# Mutating a minibinder against antibiotic biosynthesis monooxygenase

A proline, the first of two in a row, lies in a surface loop of the target, an antibiotic biosynthesis monooxygenase from Gammaproteobacteria. Together with nearby helices and a strand, this loop forms the site addressed by a 94-residue minibinder. All structures and binding effects described here are computed, not measured.

Target sequence: MAVHVLLESKIKSGQADQAIAFIQQNLDNVRSFDGCSQVKVLFDEPKQTMLFDEIWNSPDHHQRYIESISKSGVMATLVGFLEAPPTVSYLYPSAL

Starting binder sequence: MRKEELLRKLYLFLLTMVAFEPVRKSLSKKEAKAIEKLLEVPLEDIEKMDPEDLKILHKFAKKVAKAYGTRERGFGLTEEDFKEIEKVIEELSQ

A model of the two together, with the target as the first chain:
């Protein structure tokens, strides 16, 4: 069953453009990763809060992606633009 | 929560938190060695780690969660999760 993954972060003051540039370089990698079917990147108006809105085939697929980017150093670079590591929520569609 | 899910939460919590520079800089020598070993272990093999290394990692994860108030950040661990993980590590030590 597909899972919606929401990653919410706060970007360090003055670093939004650098964070966006880095994310643009990584988007093809995440979108092509096994089990990923959607990645949308959303910001509030001042670009201080950032939300990754993702769909994965399962939590395991997403966790293997997190493992991959943590070991490659991609996660460390991304988190370097943030006030703290993202919050991660797994959400499932409902009948509503 | 299943044993595997708890250790997987610990694994992902630590991988996520050590990406954050202040957390990396706070590692003791013993903690850094345990993190190095964790980074070499695939997600599915976390329970095969030396239980003494898992004890170090569990203690460090508790310290990080307390210091940063980040129970829900990354793959956050609750106080109940930490208690259950301790029991799992004790079982692996036998």
């Amino acid at each position: 069953m597909a899972v919606h993954v929401l990653l919410e972060s706060k970007i360090k003051s003055g670093q939004a453009d650098q964070a966006i540039a880095f994310i643009q370089q990584n988007l093809d990698n995440v979108r092509s990763f096994d089990g990923c079917s959607q990645v949308k990147v959303l910001f509030d108006e001042p670009k201080q809060t950032m939300l990754f809105d993702e769909i994965w085939n399962s939590p395991d697929h997403h966790q293997r992606y997190i493992e991959s980017i943590s070991k490659s150093g991609v996660m460390a670079t991304l988190v370097g633009f943030l006030e703290a590591p993202p919050t991660v929520s797994y959400l499932y569609p409902s009948a509503l | 929560m299943r044993k595997e899910e708890l250790l997987r939460k610990l694994y992902l919590f630590l991988l996520t938190m050590v990406a954050f520079e202040p957390v990396r800089k706070s590692l003791s020598k013993k903690e850094a060695k345990a993190i190095e070993k964790l980074l070499e272990v695939p997600l599915e093999d976390i329970e095969k780690m030396d239980p003494e290394d898992l004890k170090i990692l569990h203690k460090f994860a508790k310290k990080v969660a307390k210091a940063y108030g980040t129970r829900e950040r990354g793959f956050g661990l609750t106080e109940e999760d930490f208690k259950e993980i301790e029991k799992v590590i004790e079982e692996l030590s036998q």

That proline is target P85, and the starting binder meets it with T16, M17 and F20. The binder's first helix lies across target Q63, I66, S70 and V79. One binder loop runs past target R64, E67 and K71, while another brings F75 to target I66 and V88. Each mutant is made from, and compared with, the best design so far, called the parent.

## L15→Q/M17→Y/G74→W

The predicted grip of the L15→Q/M17→Y/G74→W mutant on the target loosens sharply. In the parent, L15 rests against target S70, M17 against target P85, and G74 makes a backbone hydrogen bond with target P86. Tryptophan may be too bulky for that close approach, but the mutant cannot be placed reliably, so its contacts are unknown.

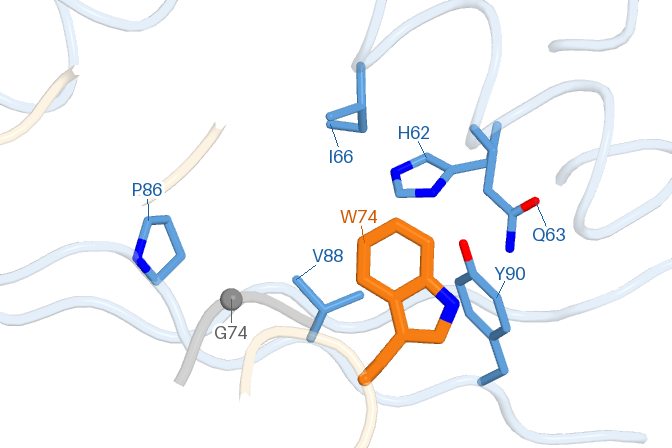
G74→W, with the mutant laid onto the parent's pose near target I66, P86 and V88; the old side chain is gray, the new one orange and target residues blue. Dashes in these pictures mark polar contacts in a single prediction; a bond that most other predictions lack is treated as absent in the text.

## R8→V/Y11→A/L39→Y

Following R8→V/Y11→A/L39→Y, the modelled complex is about equally stable. The binder gives up the R8 salt bridge to target D60 and the Y11 hydrogen bonds to target E67 and K71. Y39 leans against target K71, replacing a backbone hydrogen bond, and L43 settles against target E67. Either the new packing compensates or these polar bonds contribute little.

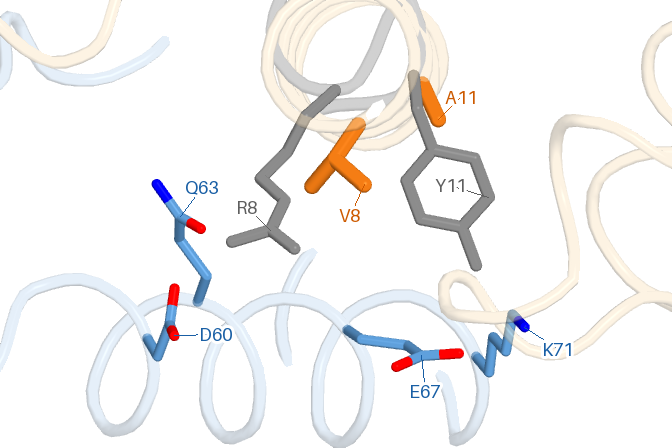
R8→V and Y11→A beside target D60, Q63, E67 and K71.

## R8→I/Y11→A/R24→Q

Judged against the parent, the R8→I/Y11→A/R24→Q mutant's predicted hold is looser. The same polar bonds of R8 and Y11 disappear, and Q24 loses arginine's faint contact with target A76. Binder L39 and L43 gain packing against target K71 and E67, respectively, so the contacts do not clearly explain the difference from the previous mutant.

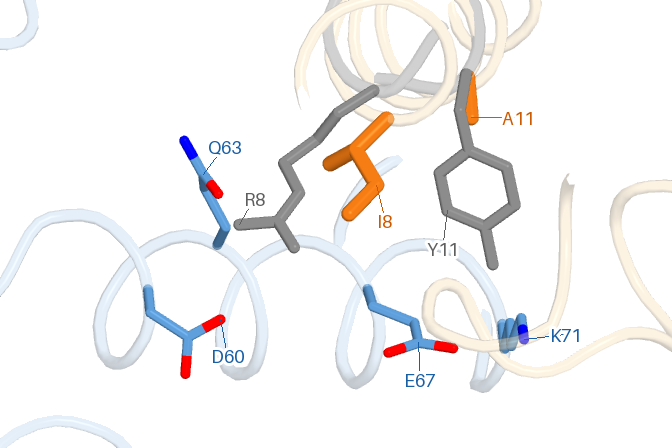
R8→I and Y11→A near target D60, Q63, E67 and K71.

## L12→I/A19→V/E44→K

For L12→I/A19→V/E44→K, predicted binding is far down. I12 still meets target Q63 and I66, and V19 still meets target M75, A76 and V79, although β-branched residues suit a helix less well. K44 loses the salt bridge to target R64 and carries the same charge as that arginine. Charge reversal and crowding at position 19 are both plausible causes.

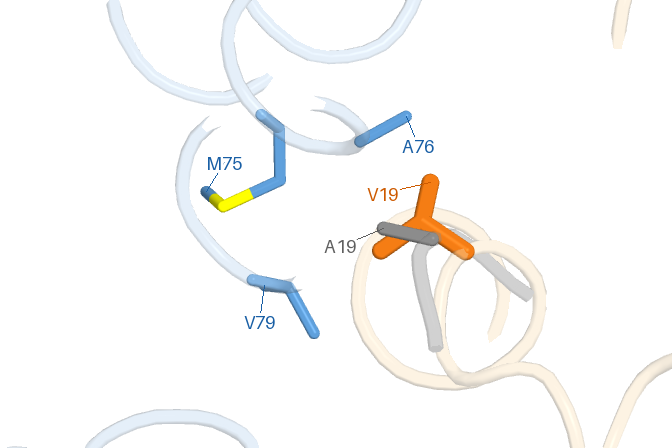
A19→V against target M75, A76 and V79.

## R8→N/R24→T/V41→W

The computed effect of R8→N/R24→T/V41→W on binding is strongly negative. N8 no longer pairs with target D60, and T24 loses touch with target A76. W41 keeps the backbone hydrogen bond to target K71, but nearby L39 loses its own, and E44 parts from target R64. The large indole may disturb this binder loop.

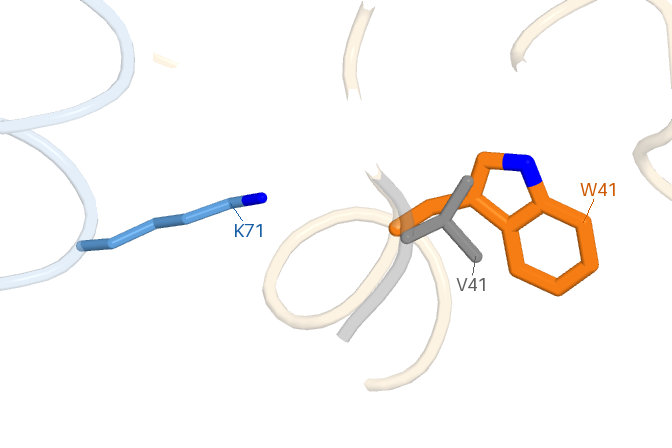
V41→W next to target K71.

## F20→G/P42→A/L43→N

The F20→G/P42→A/L43→N mutant's grip is predicted to loosen greatly. The F20 ring covers target V79, E83, A84 and P85, whereas glycine only grazes V79 and P85. A42 remains marginal, and N43 retains the backbone bond to target E67. Lost nonpolar burial at position 20 is the likeliest explanation, though that mutation is not isolated.

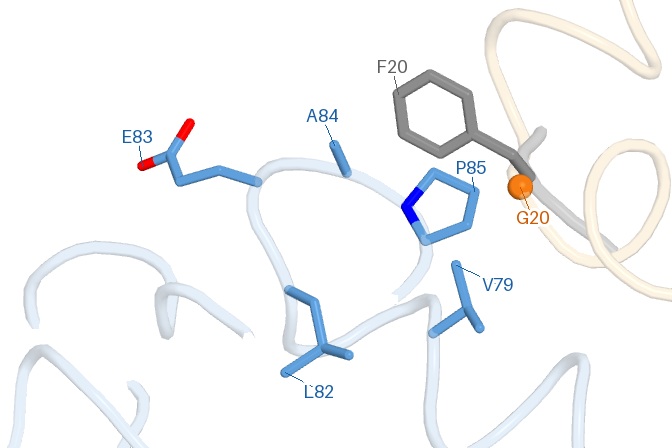
F20→G opposite target V79 and the loop from L82 to P85.

## E5→Q/L14→A/R73→G

After E5→Q/L14→A/R73→G, the complex is predicted to be more stable. Positions 5 and 14 have no lasting target contact before or after. R73 merely brushes the target loop, whereas G73 forms a backbone hydrogen bond with target P86, perhaps through glycine's greater flexibility. Binder E72 gains contact with target A84, and L15 and L43 with target E67, which Y11 leaves. All three mutations pass into the new parent.

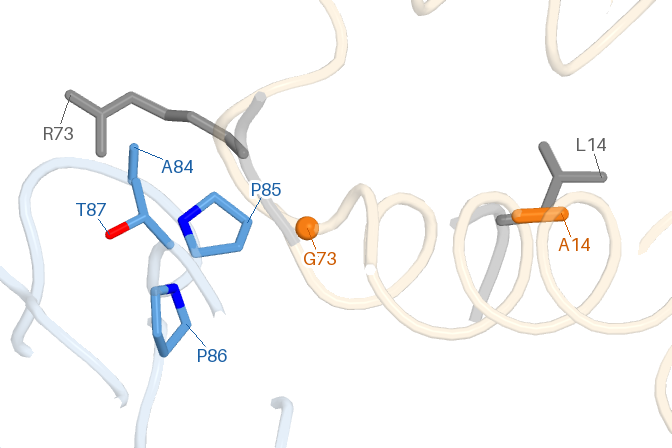
R73→G and L14→A, with target A84, P85, P86 and T87.

## P42→D/F75→V

Relative to this parent, the P42→D/F75→V mutant's modelled hold is looser. Proline only skims target E67 and K71; aspartate forms a salt bridge with K71 but sits near the like charge of E67. V75 abandons the ring's contacts with target I66 and V88 and scarcely reaches target Y90. Valine appears too short for this hydrophobic patch.

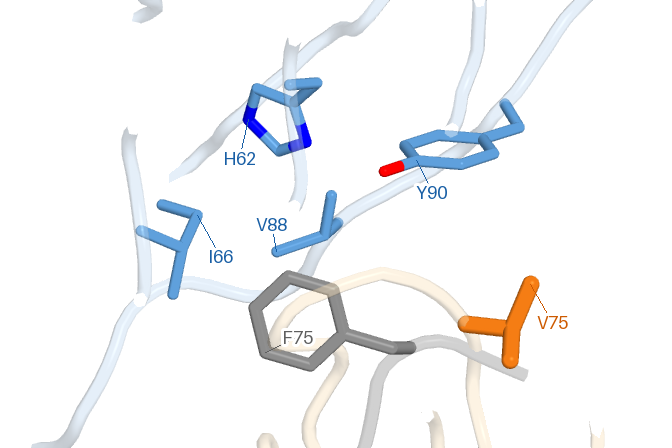
F75→V among target H62, I66, V88 and Y90.

## P42→D/E72→S/F75→V

With P42→D/E72→S/F75→V, computed binding is down. D42 again bridges to target K71, and V75 again loses close contact with target I66 and V88. S72 gives up glutamate's contact with target A84 and only brushes the residues that follow. Adding the serine does not rescue the other two mutations.

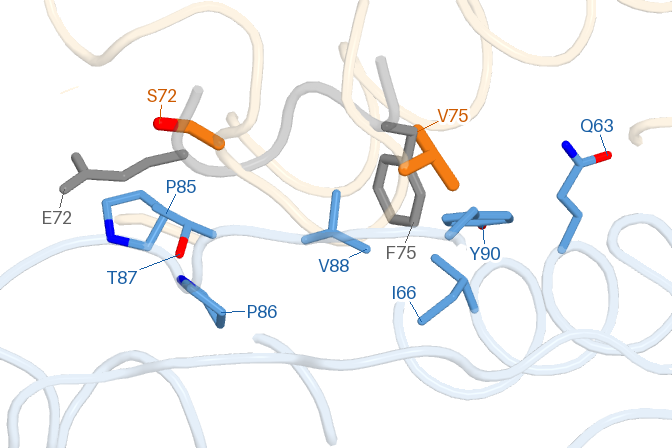
F75→V and E72→S near target I66, P86, V88 and Y90.

## E72→S/F75→V/S93→A

The predicted effect of E72→S/F75→V/S93→A is negative. Position 93 stays clear of the target, while S72 and V75 lose the same contacts as before. Because P42 is intact here, the aspartate cannot explain all three declines. Their shared mutation is F75→V, which points to the missing ring.

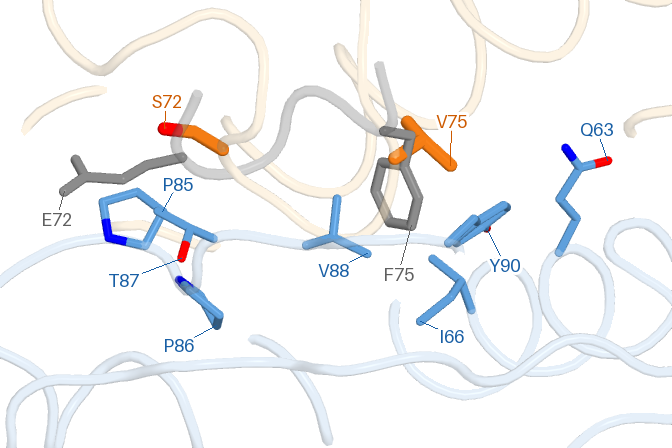
F75→V and E72→S, with target Q63, I66 and P85 through V88.

## L12→V/L43→M

The computed grip of the L12→V/L43→M mutant tightens. In the parent, L12 lies against target Q63 alone; the shorter valine contacts target I66 as well, suggesting a closer fit of the first helix. M43 shifts its side-chain contact from target E67 to R64, keeping Q63 and the backbone bond to E67. Binder Y11 returns to target E67, and Y68 meets target P85. The pair is carried forward.

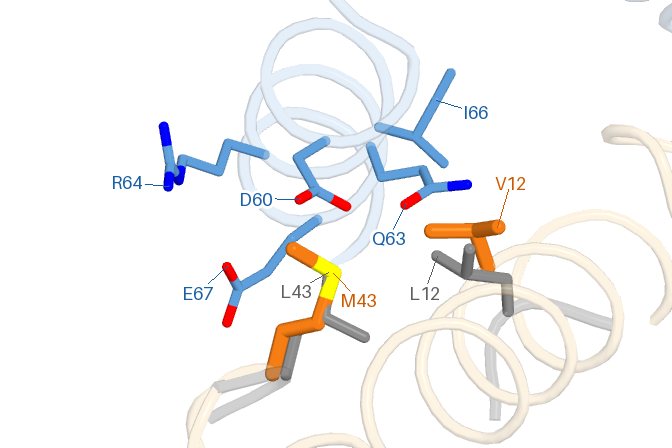
L43→M and L12→V along target Q63, R64, I66 and E67.

## A19→G/L39→M/Y68→E

Following A19→G/L39→M/Y68→E, the modelled complex is less stable. The A19 methyl group sits against target M75 and V79, while glycine makes only glancing contacts and tends to destabilize helices. M39 gains contact with target K71. E68 still meets target P85, but offers a charge in place of a ring. Either loss of nonpolar surface could be responsible.

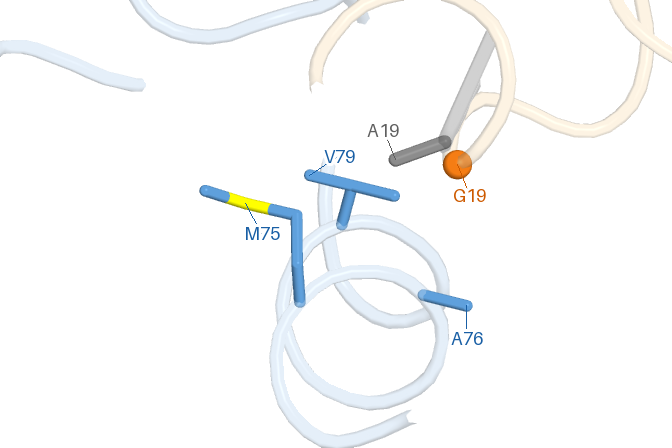
A19→G facing target M75, A76 and V79.

## P42→D/M43→L/F75→V

Compared with the parent, the P42→D/M43→L/F75→V mutant's expected hold is looser. D42 bridges to target K71, and L43 preserves methionine's contacts. In this parent, F75 nestles among target H62, I66, V88 and Y90 and makes a backbone hydrogen bond with V88. Valine retains only the packing against V88.

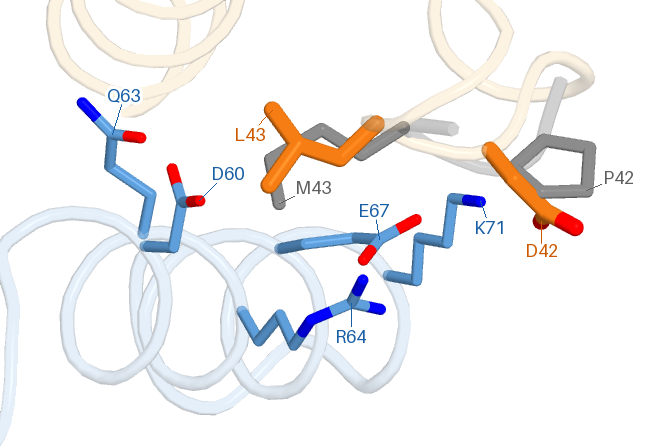
M43→L and P42→D beside target Q63, R64, E67 and K71.

## V41→T/P42→D/M43→L

For V41→T/P42→D/M43→L, predicted binding is up. T41 keeps valine's backbone bond to target K71, D42 adds its salt bridge despite nearby target E67, and L43 lies across target Q63, R64 and E67. Binder Y11 loses its hydrogen bond to E67. This mutant differs from the previous one only in having T41 and keeping F75, which further implicates F75→V, though threonine may also help. It becomes the parent.

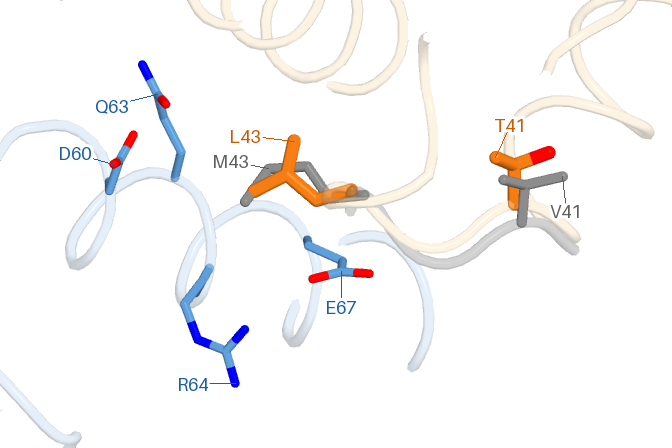
M43→L and V41→T, with target D60, Q63, R64 and E67.

## R8→M/F20→Y

The modelled effect of R8→M/F20→Y is roughly neutral. M8 reduces the salt bridge with target D60 to a faint contact. Y20 keeps the ring against target V79, E83, A84 and P85 and adds a hydrogen bond to the E83 backbone. Gain and loss may cancel, or both may be small. The parent is retained.

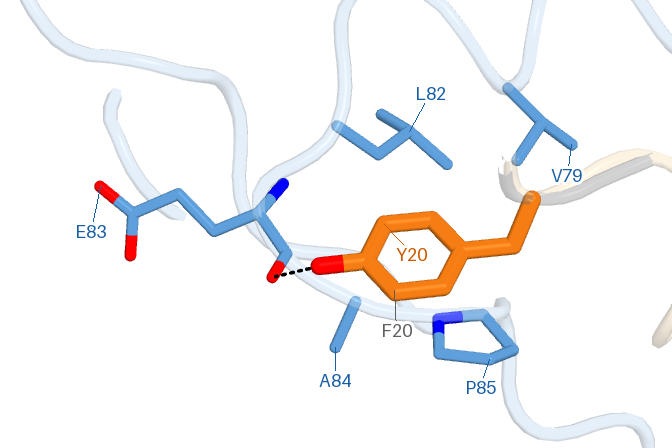
F20→Y against target V79, L82, E83, A84 and P85.

## K9→E/L43→V/F75→Q

The predicted grip of the K9→E/L43→V/F75→Q mutant loosens markedly. Position 9 only grazes target Q63 with either charge, and V43 no longer rests against that residue. Q75 forfeits the ring's packing and the backbone bond to target V88, just brushing target V88 and S89. A polar amide seems a poor match for this largely hydrophobic patch.

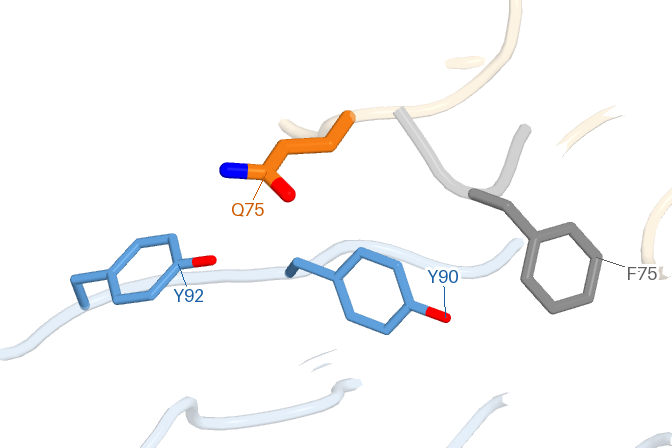
F75→Q near target Y90 and Y92, with the old binder laid onto the new pose.

## R8→K/V12→L/L39→E

After R8→K/V12→L/L39→E, the computed complex is much less stable. K8 keeps the positive charge but not the salt bridge to target D60, and E39 forms none with target K71, remaining as peripheral as leucine. L12 adds target E67 to valine's contacts, while binder F75 loses target H62 and L43 loses target R64. The larger leucine may shift the binder, but these changes hardly explain so large a decline.

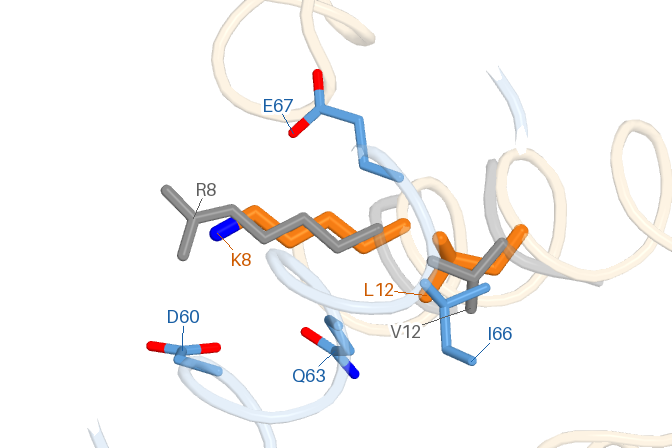
V12→L and R8→K beside target D60, Q63, I66 and E67.

## The resulting design

The best design is the V41→T/P42→D/M43→L mutant. It differs from the start by E5→Q/L12→V/L14→A/V41→T/P42→D/R73→G, position 43 having returned to leucine. Its predicted binding is far stronger than the starting binder's, and its interface is modelled with confidence.

Final binder sequence: MRKEQLLRKLYVFALTMVAFEPVRKSLSKKEAKAIEKLLETDLEDIEKMDPEDLKILHKFAKKVAKAYGTREGGFGLTEEDFKEIEKVIEELSQ

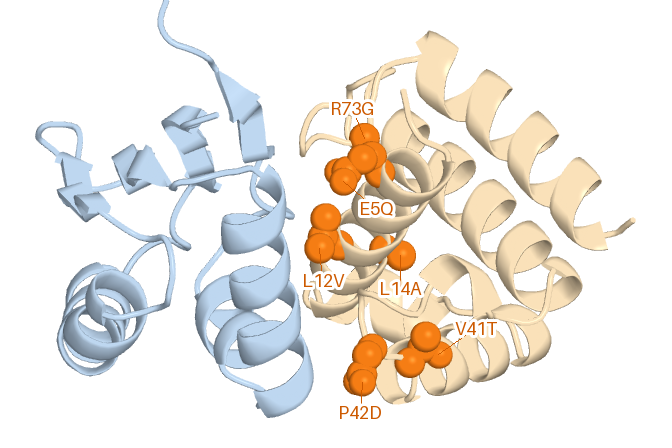
The final complex, with the target pale blue, the binder pale orange and side chains that differ from the start as orange spheres.

## What the target asks of a binder

The predictions favor two aromatic anchors: F75 against target H62, I66, V88 and Y90, and phenylalanine or possibly tyrosine at binder position 20 against target V79 and E83 through P85. Binder M17 and Y68 add nonpolar cover over target P85. On the first helix, the favored residues are compact: alanine at 19 against target M75 and V79, and valine at 12 against target Q63 and I66. Glycines at binder positions 73 and 74 appear to let the backbone approach the target's proline loop.

Along the charged target helix, the predictions favor T41 and D42 facing target K71, leucine or methionine at binder position 43, and E44 opposite target R64. The salt bridge from binder R8 to target D60 persists, although two mutants lose it without a net predicted cost.

The clearest thing to avoid is a small or polar replacement for binder F75. Glycine at 19 or 20, valine at 19, tryptophan at 41 or 74, and lysine at 44 also accompany weaker predicted binding. Each occurs alongside other mutations, so its individual role remains an inference.